# Editing a nanobody against a 50S ribosomal protein

The target is a 50S ribosomal protein, or possibly one domain of it.

Target sequence: MGADLQEELLEIKALDESEKIADKVCKKLMSMQKVPEFPTGSVPIADAAKIYGRDQDWVRAGIVQGWLPIGIATRAGEKITKLSQMNSVYGRINYYISPKKLWEDTGILWQKSN

Starting nanobody: QVQLVESGGGLVQPGGSLRLSCAASGFTFSSYIMNWYRQVPGQGLEWVTSILPNGYTIYADSVKGRFTVSRDNPKSTVSLQMNSLKPEDTGVYYCMAANIASPGYHHWGQGTQVTVSS

Predicted starting complex, target first:
């Protein structure tokens, strides 16, 4: 009785662990397949600011300094990486924000307006 | 271990209502952006709504005015109230958690089926 009961309890525990492992593998496989289709174009600074709950200057600074890795800032085709380069006297800065990188960071799929 | 468990799905007639719930465990819920996605088999994922840690909500145009997302940080739950349901709302609804400290690593639930049919 004791040995038979212990063996049965071990088999029940082994089945439970196997189900936990199968569940983890299933969740990982589903996660690897769950990628939406991304719109083309750049996410507007204003939309990114709303998503992060910050002002637009926070978004611009984060992109330029690299701690908000959702996009790139350029002037005349050259990347800008320092706050001292952001003075408007040096010309217009172009910001590109990737819908995919925003989604990777937030889980939010930016929807392109018409 | 991280777990997200959706519930509340079912069969409902057009114009009806359902309330989905997502129970979270194994992570600091209050710091995560919580998302609802849906999918019909054979089609791509469709984003439905998101709710930020501070409670700010964002909705897909297709559900604005009909769906309301909410979160209860002490209970580690996010809910989706779905009103005025249409056949095109049919699909498997997934809860997903994202933390900006871990880009690209999203936690997904198993999904709950919502069927809107007469």
């Amino acid at each position: 009785m004791g040995a038979d009961l212990q063996e049965e309890l071990l088999e029940i525990k082994a089945l439970d662990e196997s189900e936990k492992i199968a569940d983890k593998v299933c969740k990982k496989l589903m996660s690897m397949q769950k990628v939406p289709e991304f719109p083309t174009g750049s996410v507007p600074i204003a939309d990114a600011a709303k998503i992060y709950g910050r002002d637009q200057d926070w978004v611009r600074a984060g992109i330029v300094q690299g701690w908000l890795p959702i996009g790139i800032a350029t002037r005349a085709g050259e990347k800008i990486t320092k706050l001292s380069q952001m003075n408007s006297v040096y010309g217009r800065i172009n910001y590109y924000i990737s819908p995919k990188k925003l989604w990777e960071d937030t889980g939010i799929l930016w929807q392109k307006s018409n | 271990q991280v777990q997200l468990v959706e519930s509340g799905g079912g069969l409902v007639q057009p114009g009806g209502s359902l309330r989905l719930s997502c129970a979270a465990s194994g992570f600091t819920f209050s710091s995560y952006i919580m998302n609802w996605y849906r999918q019909v088999p054979g089609q791509g994922l469709e984003w439905v709504t998101s709710i930020l840690p501070n409670g700010y909500t964002i909705y897909a145009d297709s559900v604005k005015g009909r769906f309301t997302v909410s979160r209860d940080n002490p209970k580690s739950t996010v809910s989706l109230q779905m009103n005025s349901l249409k056949p095109e709302d049919t699909g498997v609804y997934y809860c997903m958690a994202a933390n900006i400290a871990s880009p690209g690593y999203h936690h997904w639930g198993q999904g709950t089926q919502v069927t809107v049919s007469s």

The site includes helical target residues K50–Y52 and W103–T106, along with loop residues such as K34–P36 and G107–L109. Numbering runs sequentially along each chain, with no antibody scheme.

All structures and binding effects here are computed, not measured, and may be mistaken. Each variant edits the binder and is compared with the baseline, the best design so far.

## 1. I58L and Y105V

Q: How would binding shift with I58L and Y105V?

A: It is predicted to strengthen. In CDR2, I58 packs against target I108, while leucine, branching farther out, also reaches target I51. Binder position 105 in CDR3 makes no lasting contact either way. The added hydrophobic contact may help, though the edits come together. Both enter the baseline.

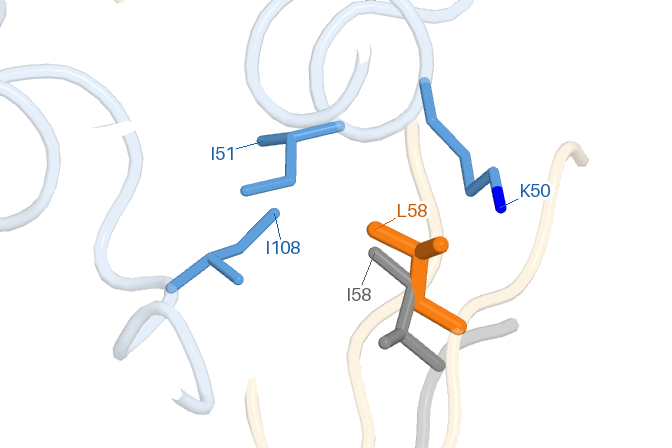
I58L beside target K50, I51 and I108, with the old side chain gray, the new one orange and target residues blue. Dashes in these pictures mark polar contacts in a single prediction; only those that persist from model to model count as bonds in the text.

## 2. A101G and S102L

Q: Would A101G with S102L give me a better binder?

A: Yes, the prediction is a better binder. Neither CDR3 position had a steady contact. Now G101 makes a backbone hydrogen bond to target D105, perhaps aided by glycine's flexibility, and L102 brushes target E104 and D105. Binder P103 gains target E104, while binder I100 leaves D105. Both edits carry forward.

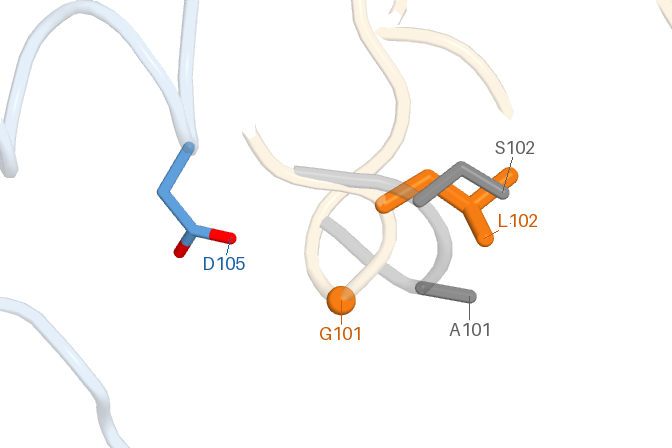
A101G and S102L near target D105, with the old binder overlaid on the new pose.

## 3. I33W and I100V

Q: Should I expect I33W and I100V to boost binding?

A: No, expect a steep decline. In the baseline, CDR1's I33 rests on target T106 and I108, and CDR3's I100 on target Y52. The variant has no reliable pose. Tryptophan may be too bulky, but valine's shorter reach could also matter.

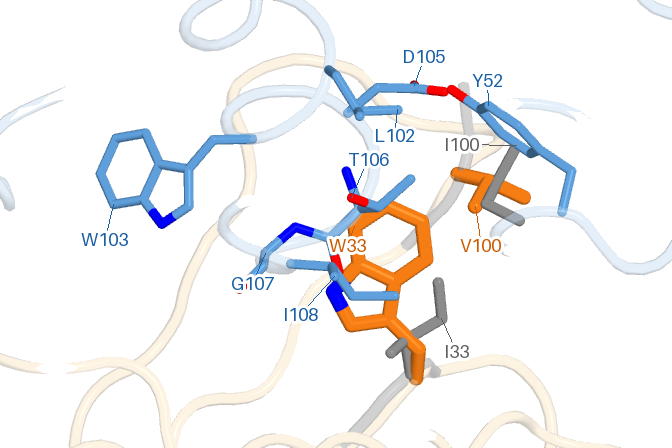
I33W and I100V on the baseline pose, near target Y52, T106 and I108.

## 4. I100K and H106M

Q: What happens to binding with I100K and H106M?

A: It is predicted to stay about level. K100 gives up target Y52 and only grazes target D105. In CDR3, M106 keeps histidine's packing on target W103 and E104 but loses the hydrogen bonds to their backbone. Binder G101 also loses its bond, while binder Y56 bonds to target K50's backbone and meets G53. These shifts may cancel, and the baseline stands.

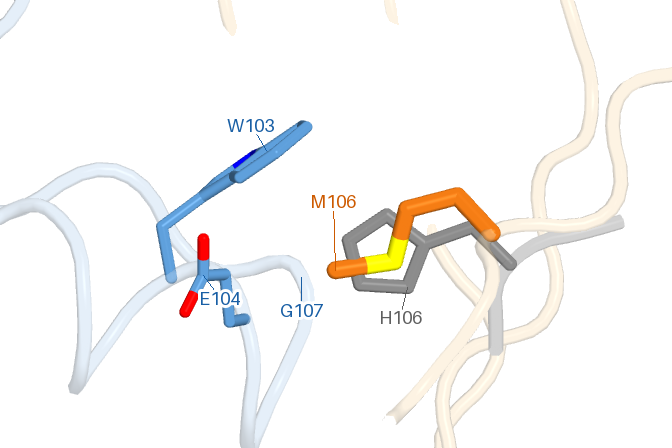
H106M beside target W103, E104 and G107.

## 5. A98K

Q: Would A98K make a better binder?

A: No, a much worse one is predicted, with no trustworthy pose. CDR3's small A98 sits against target T106, where there is probably no room for a long, charged lysine.

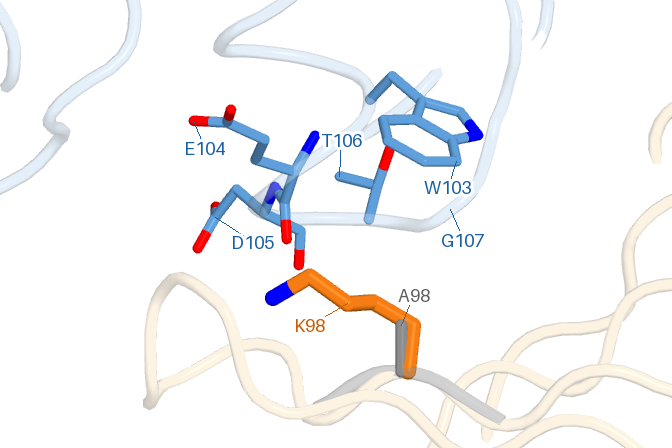
A98K on the baseline pose, near target W103 through G107.

## 6. L52M and Y56Q

Q: Should I expect a boost from L52M and Y56Q?

A: No, expect a large drop. In CDR2, L52 lightly touches target I51, Y52 and I108, and Y56 skims target K50. The variant finds no convincing pose, which the loss of such faint contacts does not readily explain.

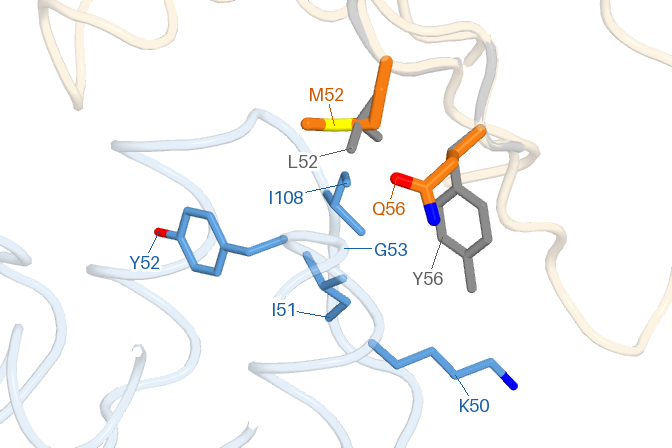
L52M and Y56Q on the baseline pose, near target K50 through G53 and I108.

## 7. L58P and G101I

Q: How would binding respond to L58P and G101I?

A: It is predicted to weaken greatly, leaving the pose uncertain. The edits replace the leucine lying on target I51 and I108 and the glycine bonded to target D105. Proline and isoleucine both restrict the backbone, so either could distort its part of the binder.

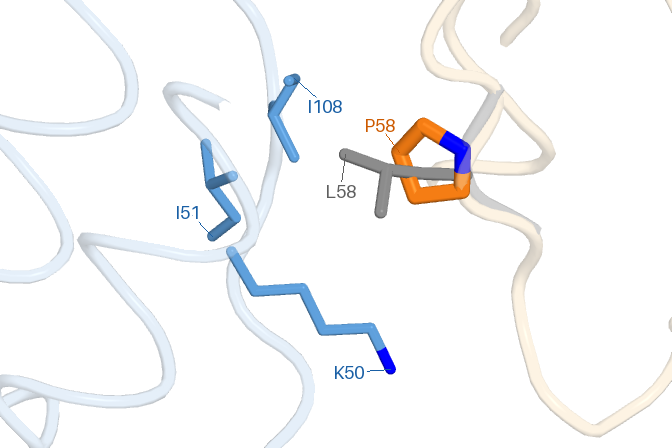
L58P on the baseline pose, near target K50, I51 and I108.

## 8. Y56P

Q: Would Y56P improve on my current binder?

A: No, it is predicted to be far worse, with no dependable pose. Y56 only just reaches target K50, so lost contact explains little. Proline may instead disturb the shape of CDR2.

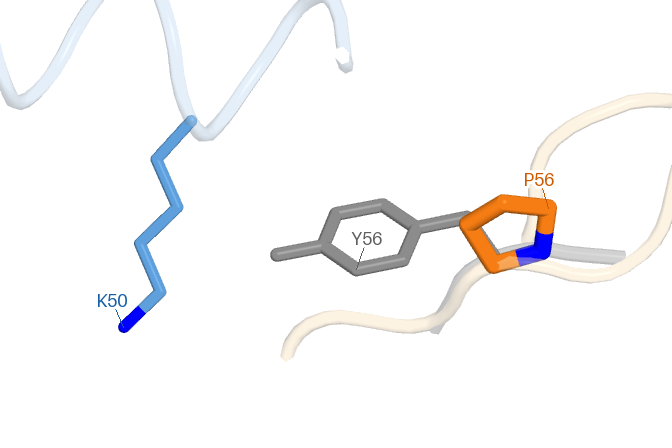
Y56P on the baseline pose, near target K50.

## 9. L52Y

Q: Is L52Y likely to boost binding?

A: Yes, a boost is predicted. Where leucine made only glancing contacts, tyrosine, with its polar hydroxyl, hydrogen bonds to target I51's backbone. Binder Y56 also bonds to target K50's backbone and packs against G53.

There are costs. Binder I33 loses target I108, binder I100 loses target Y52, binder G101 loses its bond to target D105, and binder K64 approaches the like-charged target K50. The CDR2 gains apparently outweigh them, and L52Y joins the baseline.

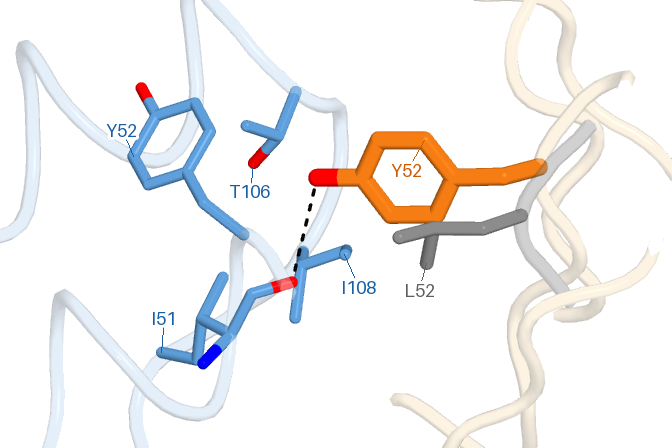
L52Y beside target I51, Y52, T106 and I108.

## 10. M96I

Q: How would binding shift with M96I?

A: It is predicted to fall sharply, and no clear pose emerges. CDR3's M96 lies against target W103 and G107. Isoleucine is also hydrophobic, but its shorter, branched shape probably cannot fill the same space.

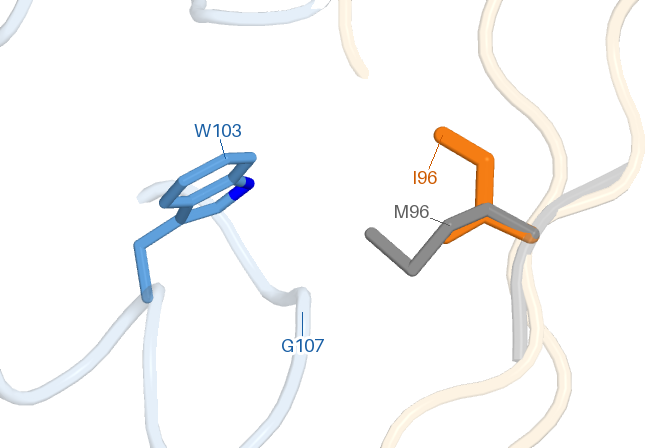
M96I on the baseline pose, near target W103 and G107.

## 11. L58Y

Q: Would L58Y give me a better binder?

A: No, the prediction is much worse. Tyrosine keeps leucine's contact with target I51, but binder Y56 loses target K50 and G53. Binder Y52 gains target I108, the I100 and G101 contacts return, and K64 moves away from target K50, all without rescuing it. The ring may unsettle CDR2's fit.

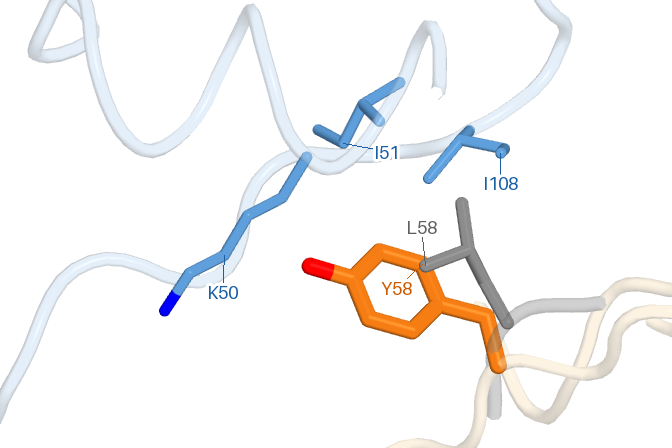
L58Y beside target K50, I51 and I108.

## 12. M96A

Q: Should I expect M96A to boost binding?

A: No, expect a major decline. Alanine loses methionine's contacts with target W103 and G107, the pose shifts, and framework L45 leaves target V35. Together with M96I, this suggests the position needs methionine's reach.

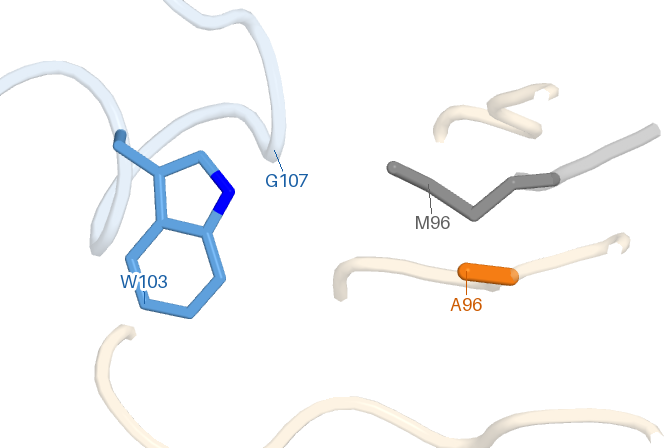
M96A near target W103 and G107.

## 13. L58F and G104I

Q: What would L58F and G104I do to binding?

A: They are predicted to weaken it greatly. F58 adds target K50 and I108 to I51, and framework Y37 gains target P36. However, CDR3's I104 merely packs on target E104, where glycine made a backbone-to-backbone hydrogen bond. Binder Y56 again loses K50 and G53. Extra packing seems a poor trade for those bonds.

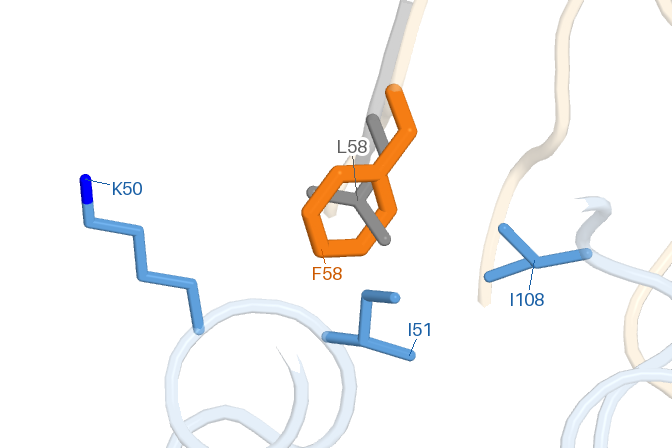
L58F beside target K50, I51 and I108.

## 14. I33Y and G104Y

Q: Would I33Y with G104Y make a better binder?

A: No, a far worse one is predicted, without a credible pose. Large rings replace the isoleucine against target T106 and the glycine bonded to target E104. Either could crowd the interface.

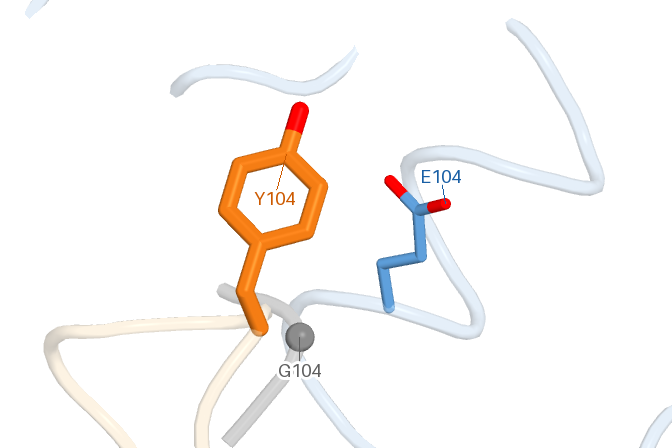
G104Y on the baseline pose, near target E104.

## 15. I33M and L58K

Q: Can I expect a boost from I33M and L58K?

A: No, expect a steep loss, with the pose unresolved. Methionine changes the shape facing target T106, while lysine puts a positive charge by hydrophobic target I51 and positive K50. That mismatch is plausible, but neither edit is isolated.

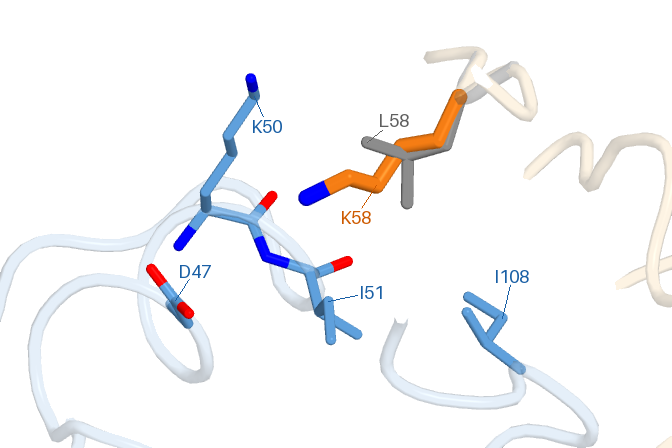
L58K on the baseline pose, near target D47, K50, I51 and I108.

## 16. A98Y

Q: How would binding change with A98Y?

A: It is predicted to weaken drastically, with no settled pose. Neutral tyrosine fares as poorly as lysine, suggesting that size is the problem where alanine meets target T106.

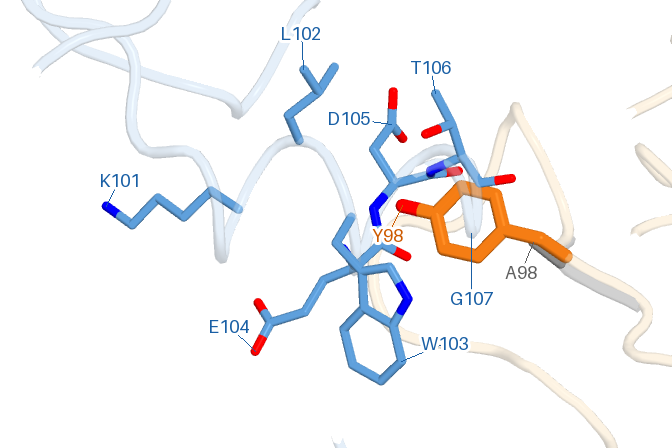
A98Y on the baseline pose, near target K101 through G107.

## 17. L58I

Q: Would L58I give me a better binder?

A: No, a worse one is predicted. Restoring isoleucine trades target I51 for I108. Binder Y52 gains packing on both, and binder I100 regains target Y52, but binder Y56 loses target K50 and G53. Leucine appears to suit this CDR2 arrangement better.

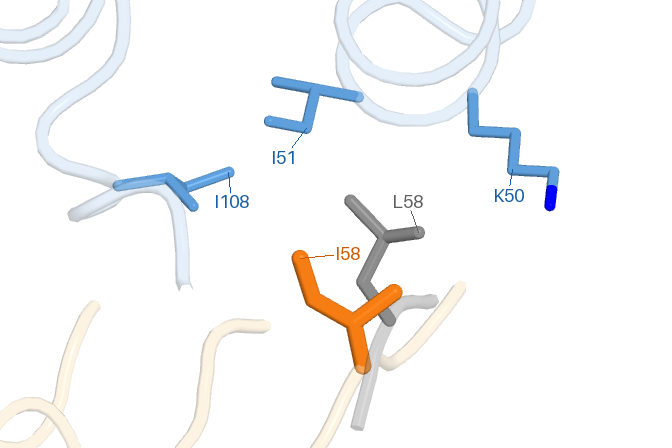
L58I beside target K50, I51 and I108.

## What this target wants

The best design is variant 9, carrying L52Y, I58L, A101G, S102L and Y105V. It is predicted to bind far better than the start, with a confidently modelled interface.

Final sequence: QVQLVESGGGLVQPGGSLRLSCAASGFTFSSYIMNWYRQVPGQGLEWVTSIYPNGYTLYADSVKGRFTVSRDNPKSTVSLQMNSLKPEDTGVYYCMAANIGLPGVHHWGQGTQVTVSS

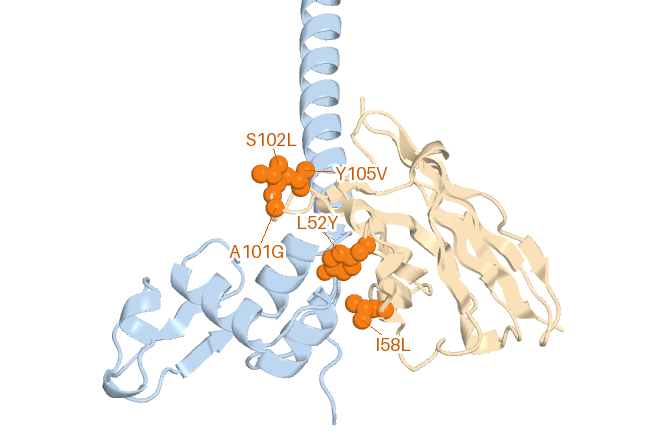
The final complex, with the target pale blue, the binder pale orange and side chains that differ from the start as orange spheres.

In CDR2, the predictions favor tyrosines at 52 and 56, bonding to the backbone of target I51 and K50, and leucine at 58 against target I51. Every replacement of that leucine that yields a clear pose loses Y56's contacts.

Against target W103–G107, they favor methionine's length at binder 96 and a small alanine at 98. Binder I33 and G104 look worth keeping, though they are only edited in pairs. Binder H106 bonds to the target backbone, but methionine is tolerated there alongside I100K.

The framework also carries the modelled interface, although these positions go untested: Y37 bonds to target W103 and G107, L45 covers target K34–P36, and W47 lies on target I108, L109 and Q111.

The predictions argue against bulk at binder 98, shorter side chains at 96, proline in CDR2, and rings at 58.